Q: Let's start with the target. It is the protein component of ribonuclease P from a Chloroflexota bacterium, possibly just one domain of it. Ribonuclease P trims the leading end off precursor transfer RNAs. The binder is a 114-residue nanobody, and both chains are numbered sequentially from their first residue, not by an antibody scheme.
Target sequence: MSPIRIKKENRLRKTKEFSLVYSKGDSWVNELLVLKAMPNGIQGVTRFGFSVGKRAGNAVVRNTIKRRTREAVRHIPIVDGWDLVFIAKSRANKAKYNQLLSSVHNLLEKASLLNTGTTSQE
Starting nanobody sequence: QVQLVESGGGLVQVGGSLRLSCVVSGSISDRYNIGWYRQAPGKRREMVADILNSGKPYYAGSVKGRFTISRDNAKKTSYLQMNNVKPEDTGVYYCRLIYRKAYWGQGTQVTVSS

Here is the predicted structure of the unmutated complex.
């Protein structure tokens, strides 16, 4: 899998943009993360937001989880045209990087947002 | 492999209605997202409506309240019901399906005449 580039145009920056995804988007959940996602109508652009619950640890711990989750997302090919918010749950503070990567992949697969280039059988 | 075939395009008068269909062929599960995009001459392709594998629909602001997207998983078909059409709805309408990657149909022309 090739990492995607997360530039300014690929980041959810405004409170309004986050709020729209929270209120209008669909949700998928697993042990470590919640994914909220909705189409954004912008061809060729998928935007990412990352949030960490306060119960996941202090500011240093939360920033570390956020950074590692963002790095995992960079390694997974995702279809264009979506706004995605990944919300780390408290258990994520004890997760190894490979566990975070699997968790991100699992949520994107549940949401049918992977862009692997493989059709059905893999 | 997955193929998409749109149908139902044509000429429609301002304020009229038209229903587009997108038939999905190939061996896939119902775990796909499917939607409709349109492109007017000289403009970028834009999202019209998407319906997720959960069944939750999403609409562009310009069509909200006038268009309805639906899907029939048994028939592997998505529908776009276009009501109260306007001249700016003119364009080629494409079906897009996402299942591990994006698939596009060939497009069907919709022309709104006054």
Which part of the target does the nanobody sit on?

A: It sits on a surface with three kinds of ground. The first is a strand region with two exposed tryptophans, Trp28 and Trp82, beside Met38 and Pro39. The second is a polar edge around Lys24, Gly25 and Asp26. The third is the stretch from Glu109 to Thr119, where a helix end runs into a loop and offers many backbone groups. In the starting design, CDR2 covers the tryptophans, the Met38-Pro39 patch and the Asp26 edge. CDR1 reaches Ala111 and Ser112, and CDR3 lies along Val79, Trp82 and the later loop.

Q: How far can these structures and outcomes be trusted?

A: They are all computed, not measured: a structure prediction model supplies the complexes, and its assessment of the interface supplies every effect on binding. Whether any of these nanobodies really binds is unknown.

Q: Take the first variant, Ser54Thr in CDR2 together with Lys101Pro in CDR3. How would you categorise it?

A: Affinity-reducing, by prediction, so the starting design remains the running best. There, the binder's Ser54 hydrogen-bonds to the target's Asp26, and Lys101 packs against Gly117. In the variant, neither new side chain can be placed reliably. Proline is rigid and lacks lysine's long charged chain, which may hurt in CDR3, but the two mutations come together and neither can be blamed alone.

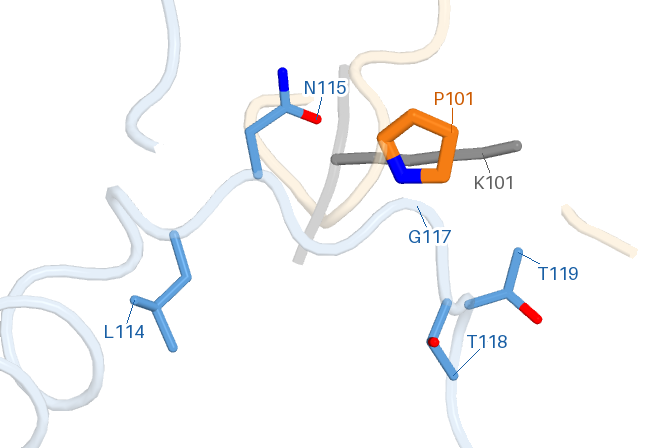
Lys101Pro laid onto the earlier design's pose, with the old side chain in gray, the new one in orange and target residues Leu114, Asn115, Gly117, Thr118 and Thr119 in blue. These views use one predicted model apiece and draw its polar contacts as dashes; the discussion ignores those that don't recur across predictions.

Q: Next, two CDR3 mutations on the starting design: Ile98Thr and Tyr103Asn. What is the consequence for binding?

A: None, as far as the model can tell; the variant is predicted to bind about as well, and the running best stays as it is. Ile98 packs on the target's Val79 and Trp82, while Thr98 keeps only Val79. Asn103 still rests on Thr119, as Tyr103 does. Elsewhere, the binder's Arg96 gains a salt bridge with Asp80 and Arg100 gains contacts with Gly117 and Thr118, while Asn33 loses its bond to the backbone of Ser112. These gains and losses may offset each other.

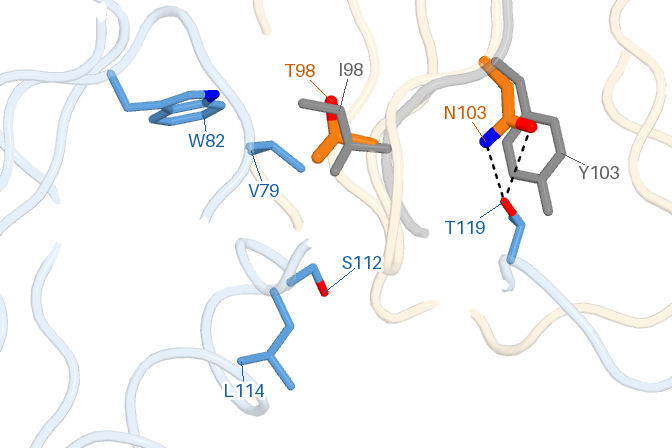
Ile98Thr and Tyr103Asn beside target residues Val79, Trp82, Ser112, Leu114 and Thr119.

Q: If Ile98Phe, again in CDR3, were adopted on its own, would it be worth keeping?

A: No, binding is predicted to decline with it, and the starting design is kept. Ile98 sits against Val79 and Trp82, and Phe98 has no dependable placement there. Phenylalanine is just as greasy but larger, so its bulk may be the difficulty.

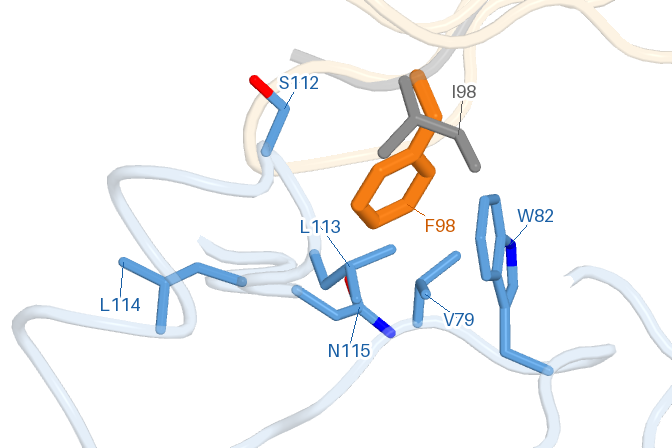
Ile98Phe beside target residues Val79, Trp82, Ser112, Leu113, Leu114 and Asn115.

Q: If we make Asn33Phe, in CDR1, do we lose affinity?

A: Yes, predicted affinity falls by a wide margin, and the mutation is dropped. Asn33 does two jobs: it packs on Trp82, and its side chain hydrogen-bonds to the backbone of Ala111 and Ser112. Phe33 cannot be positioned with confidence. Phenylalanine has no polar group with which to replace those hydrogen bonds, which probably matters beside so much exposed backbone.

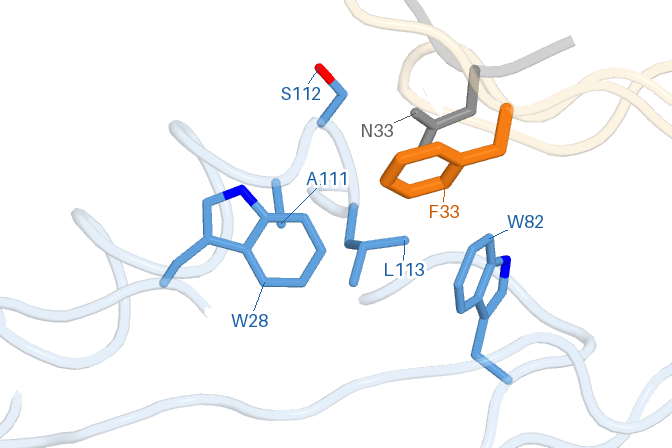
Asn33Phe beside target residues Trp28, Trp82, Ala111, Ser112 and Leu113.

Q: Briefly: Leu52Tyr, in CDR2, and binding?

A: It impairs binding badly, according to the prediction, so leucine stays. Leu52 packs between the target's two tryptophans, Trp28 and Trp82. The model finds no trustworthy position for Tyr52. Tyrosine is considerably larger than leucine, and this spot may lack the room.

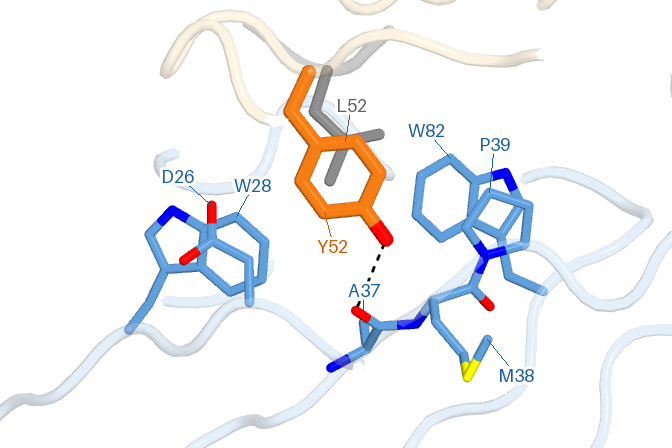
Leu52Tyr beside target residues Asp26, Trp28, Ala37, Met38, Pro39 and Trp82.

Q: Categorise Tyr58Phe, also in CDR2.

A: Affinity-enhancing, and the predicted gain is large. This variant becomes the running best. Tyr58 packs on Met38 and Pro39 and hydrogen-bonds to the backbone of Lys24 and Asp26. Phe58 gives up those hydrogen bonds, keeps the packing and adds Gly25, while the framework residue Met47 now packs on Pro39. A purely nonpolar ring may simply suit this greasy patch better, though the contacts alone do not account for so large a gain.

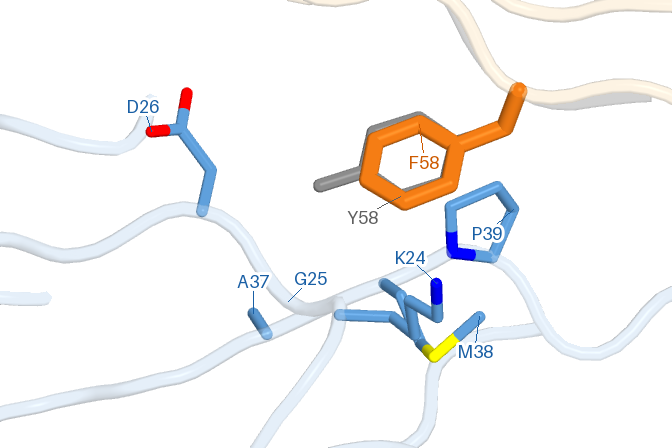
Tyr58Phe beside target residues Lys24, Gly25, Asp26, Ala37, Met38 and Pro39.

Q: With Phe58 in place, what does Leu52Trp do to binding?

A: Decline, and a steep one by prediction; the running best keeps Leu52. In this background Leu52 touches Asp26 as well as Trp28 and Trp82. Trp52 has no settled position. Tryptophan is larger still than tyrosine, so the result fits the idea that position 52 has little space for a big ring.

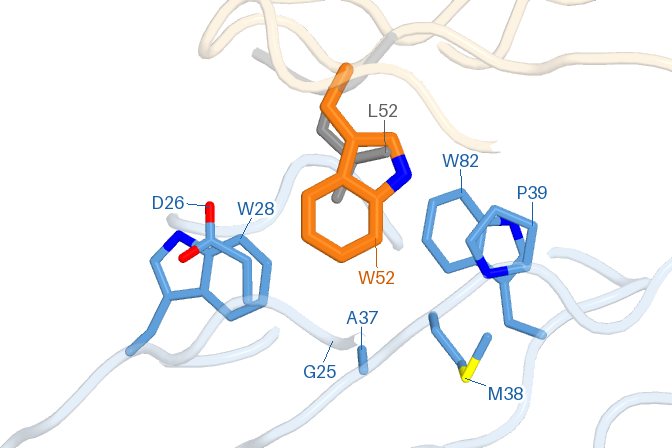
Leu52Trp beside target residues Gly25, Asp26, Trp28, Ala37, Met38, Pro39 and Trp82.

Q: And if Leu52Thr were adopted at that same position, would it be worth keeping?

A: Yes, binding is predicted to improve greatly with it, and Thr52 joins Phe58 in the running best. Thr52 hydrogen-bonds to Asp26 and still packs on Trp82, though the contact with Trp28 goes. The binder's Arg100 also loses its salt bridge with Glu109, so the gain comes despite a loss elsewhere. Threonine is compact and polar, which plausibly suits a place beside both an acidic residue and an aromatic one.

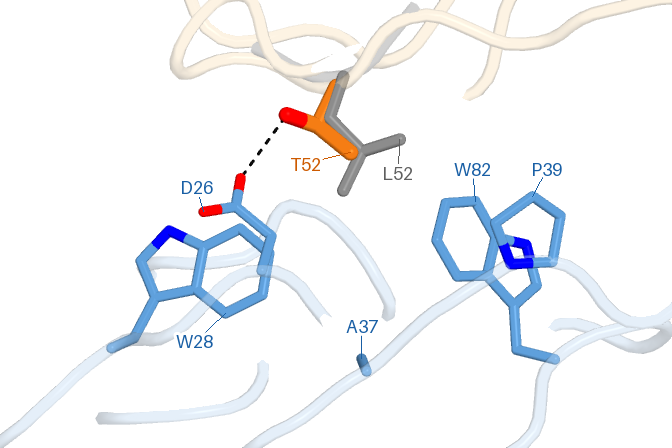
Leu52Thr beside target residues Asp26, Trp28, Ala37, Pro39 and Trp82.

Q: If we make Tyr103Phe, in CDR3, do we lose affinity?

A: No, predicted affinity is essentially kept, but with no improvement the running best stays unchanged. Tyr103 has no lasting contact with the target in this background. Phe103 packs on Thr119, and so does Arg100. The added contacts are at the margin of the interface, which may be why they count for little.

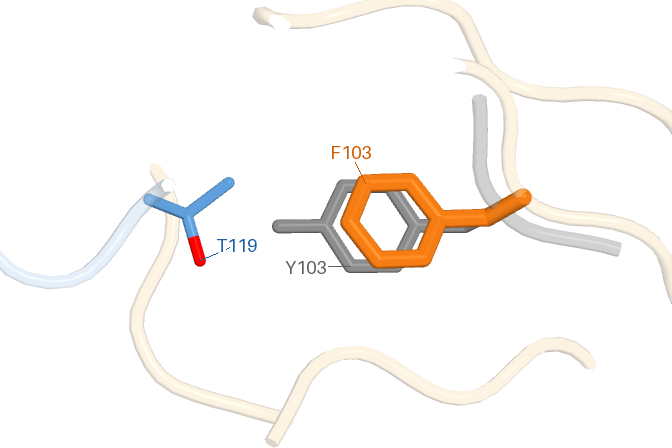
Tyr103Phe beside target residue Thr119.

Q: Briefly: Phe58Leu in CDR2 with Tyr99His in CDR3, and binding?

A: The pair is predicted to impair it severely, and neither mutation is carried forward. Phe58 packs on Gly25, Met38 and Pro39, whereas Tyr99 only grazes Ser112. Neither replacement is placed convincingly. Losing the aromatic ring at position 58 is a plausible cause, since that residue has more contact to lose, but this variant does not separate the two.

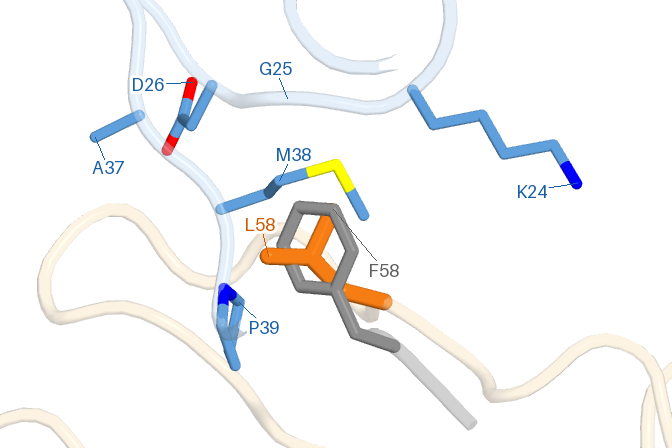
Phe58Leu beside target residues Lys24, Gly25, Asp26, Ala37, Met38 and Pro39.

Q: Categorise Ile28Thr in CDR1 with Phe58Ile in CDR2.

A: Affinity-reducing, the model predicts, so the running best holds. Residue 28 has no steady contact with the target before or after. Ile58 still packs on Met38 and Pro39 but loses Gly25. Nearby, Thr52 lets go of Trp82 and Lys56 loses its bond to the backbone of Lys24, while Asn53 gains packing on Ala111. Isoleucine is greasy but has no flat ring, which may be why it covers the patch less well. The pairing leaves a share for Ile28Thr possible.

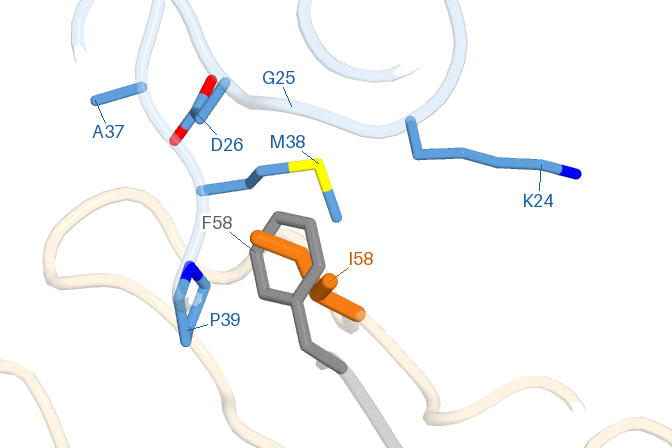
Phe58Ile beside target residues Lys24, Gly25, Asp26, Ala37, Met38 and Pro39.

Q: Now Arg31Asn in CDR1 with Ser54Thr in CDR2. The consequence?

A: Improvement, a plain one by prediction, and both mutations enter the running best. Residue 31 keeps its own backbone's hydrogen bond to Ser112, and the Asn31 side chain adds one to the backbone of Glu109. Thr54 keeps serine's hydrogen bond to Asp26 and also packs on Asp26 and Trp28, which its extra methyl group may help. Asp50 now packs on Trp82, and Ile98 gains Leu113 and a backbone hydrogen bond to Ser112. Asn53 loses its bond to Ser112. The credit belongs to the pair, because nothing here tests either mutation alone.

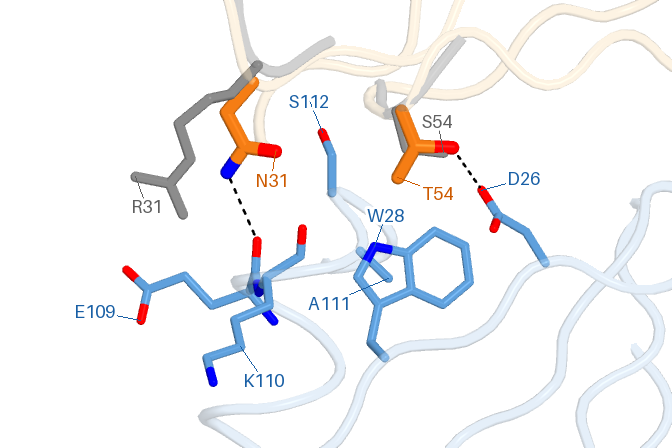
Arg31Asn and Ser54Thr beside target residues Asp26, Trp28, Glu109, Lys110, Ala111 and Ser112.

Q: If Asn33Lys, in CDR1, were adopted, would it be worth keeping?

A: No, binding is predicted to decline sharply with it, and Asn33 stays. Lys33 packs on Trp82, Ser112 and Leu113 and still bonds to the backbone of Ala111, but not to that of Ser112. Around it, Asp50 loses Pro39, Asn53 loses a hydrogen bond to Trp28, and Ile98 loses Leu113. Lysine is longer and charged, and may disturb its neighbours more than its own contacts repay.

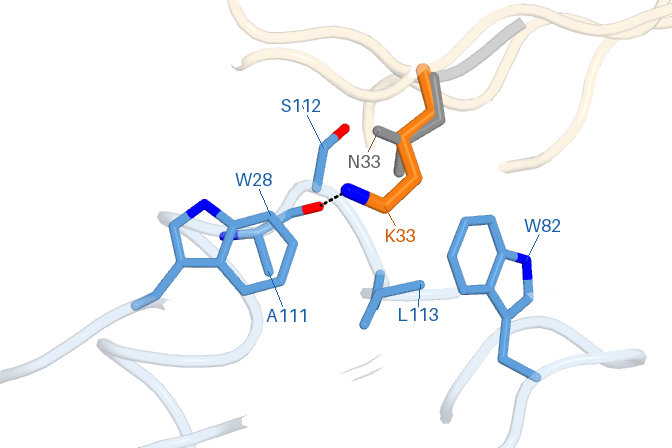
Asn33Lys beside target residues Trp28, Trp82, Ala111, Ser112 and Leu113.

Q: If we make Asn33Lys together with Arg100Leu, in CDR3, do we lose affinity?

A: Yes, predicted affinity falls heavily, and the running best is untouched. Arg100 hydrogen-bonds to Thr116 through both its side chain and its backbone, and leucine's side chain cannot form such a bond. Neither Lys33 nor Leu100 has a reliable position. Since Asn33Lys alone already does great harm in the model, the cost of Arg100Leu remains unknown.

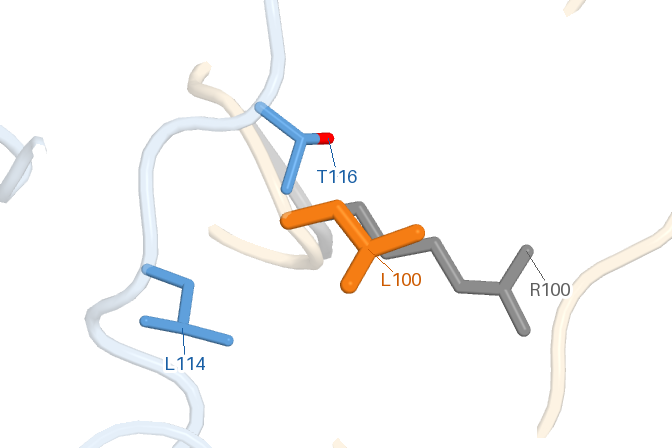
Arg100Leu laid onto the earlier design's pose, beside target residues Leu114 and Thr116.

Q: Briefly: Asn33Ser and binding?

A: It impairs binding, the model predicts, so asparagine is retained. Ser33 merely brushes Trp82 and Ser112, and the hydrogen bonds to the backbone of Ala111 and Ser112 vanish. Ile98 also loses Leu113. Serine is polar but shorter than asparagine, and probably reaches too little of the target.

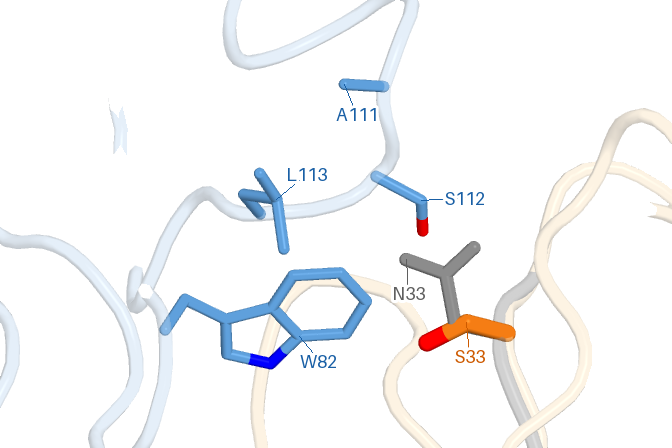
Asn33Ser beside target residues Trp82, Ala111, Ser112 and Leu113.

Q: Categorise Asn33Val in CDR1 with Thr54Val in CDR2.

A: Affinity-reducing, again by prediction, and neither valine is kept. Val33 still packs on Trp82 but loses both backbone hydrogen bonds. Val54 loses the hydrogen bond to Asp26 and has only faint contact with Asp26 and Trp28. Asp50 also comes away from Trp82, and Lys56 from the backbone of Gly25. Valine's side chain cannot hydrogen-bond, a likely handicap at both positions, though their shares cannot be divided.

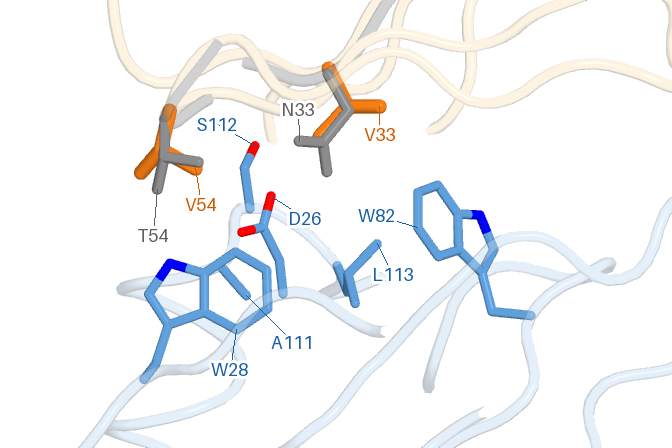
Asn33Val and Thr54Val beside target residues Asp26, Trp28, Trp82, Ala111, Ser112 and Leu113.

Q: What about Phe58Leu by itself?

A: Decline, and a large one in the prediction, so Phe58 remains. Here the mutation is isolated. Leu58 still packs on Gly25, Met38 and Pro39, so its own contacts do not explain the drop. Nearby, Thr52 loses Trp82 and Lys56 loses the backbone of Lys24, while Asn31 swaps its bond to the backbone of Glu109 for one to Ser112. Leucine has no aromatic ring, and that may be what the patch misses.

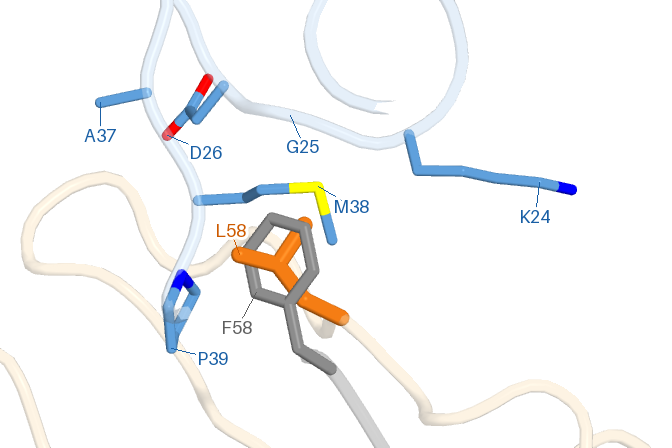
Phe58Leu beside target residues Lys24, Gly25, Asp26, Ala37, Met38 and Pro39.

Q: Which design stands as the overall best?

A: The one carrying Arg31Asn, Leu52Thr, Ser54Thr and Tyr58Phe, which is predicted to bind far better than the starting design.
Overall best sequence: QVQLVESGGGLVQVGGSLRLSCVVSGSISDNYNIGWYRQAPGKRREMVADITNTGKPFYAGSVKGRFTISRDNAKKTSYLQMNNVKPEDTGVYYCRLIYRKAYWGQGTQVTVSS

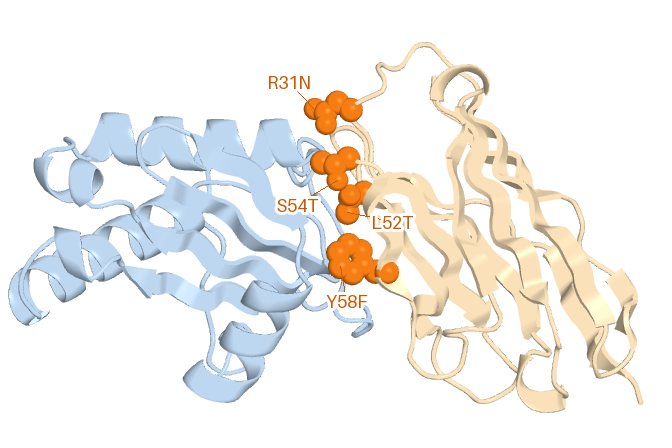
The whole final complex, with the target in pale blue, the binder in pale orange and the side chains that differ from the start as orange spheres.

Q: So what does this target want from a binder?

A: The predictions favor a CDR2 that matches each part of the surface. Position 58, over Met38 and Pro39, does best with phenylalanine. Tyrosine ranks well below it, leucine alone is very costly, and isoleucine does worse in a pair. Position 52, by Asp26 and Trp82, favors small, polar threonine over leucine, while tyrosine and tryptophan are best avoided. At position 54, a side chain that can hydrogen-bond to Asp26 looks sensible. Threonine appears there in both a better pair and a worse one, and valine only in a worse pair, so that advice is tentative.

In CDR1, asparagine at position 33 is the choice to protect. It combines packing on Trp82 with hydrogen bonds to the backbone of Ala111 and Ser112. Phenylalanine, lysine and serine each rank lower alone, and valine does so in a pair. Asparagine at position 31 looks promising beside Glu109 and Ser112, but it is tested only alongside Ser54Thr.

CDR3 gives a looser lesson. Position 98 seems to accept isoleucine, or threonine when paired with Tyr103Asn, but not phenylalanine. Position 103 appears tolerant. Proline at 101 and leucine at 100 occur only in poor pairs, so caution is wiser than a firm rule. Lys56, Asp50 and Asn53 also touch the target in the final model, but no mutation tests them.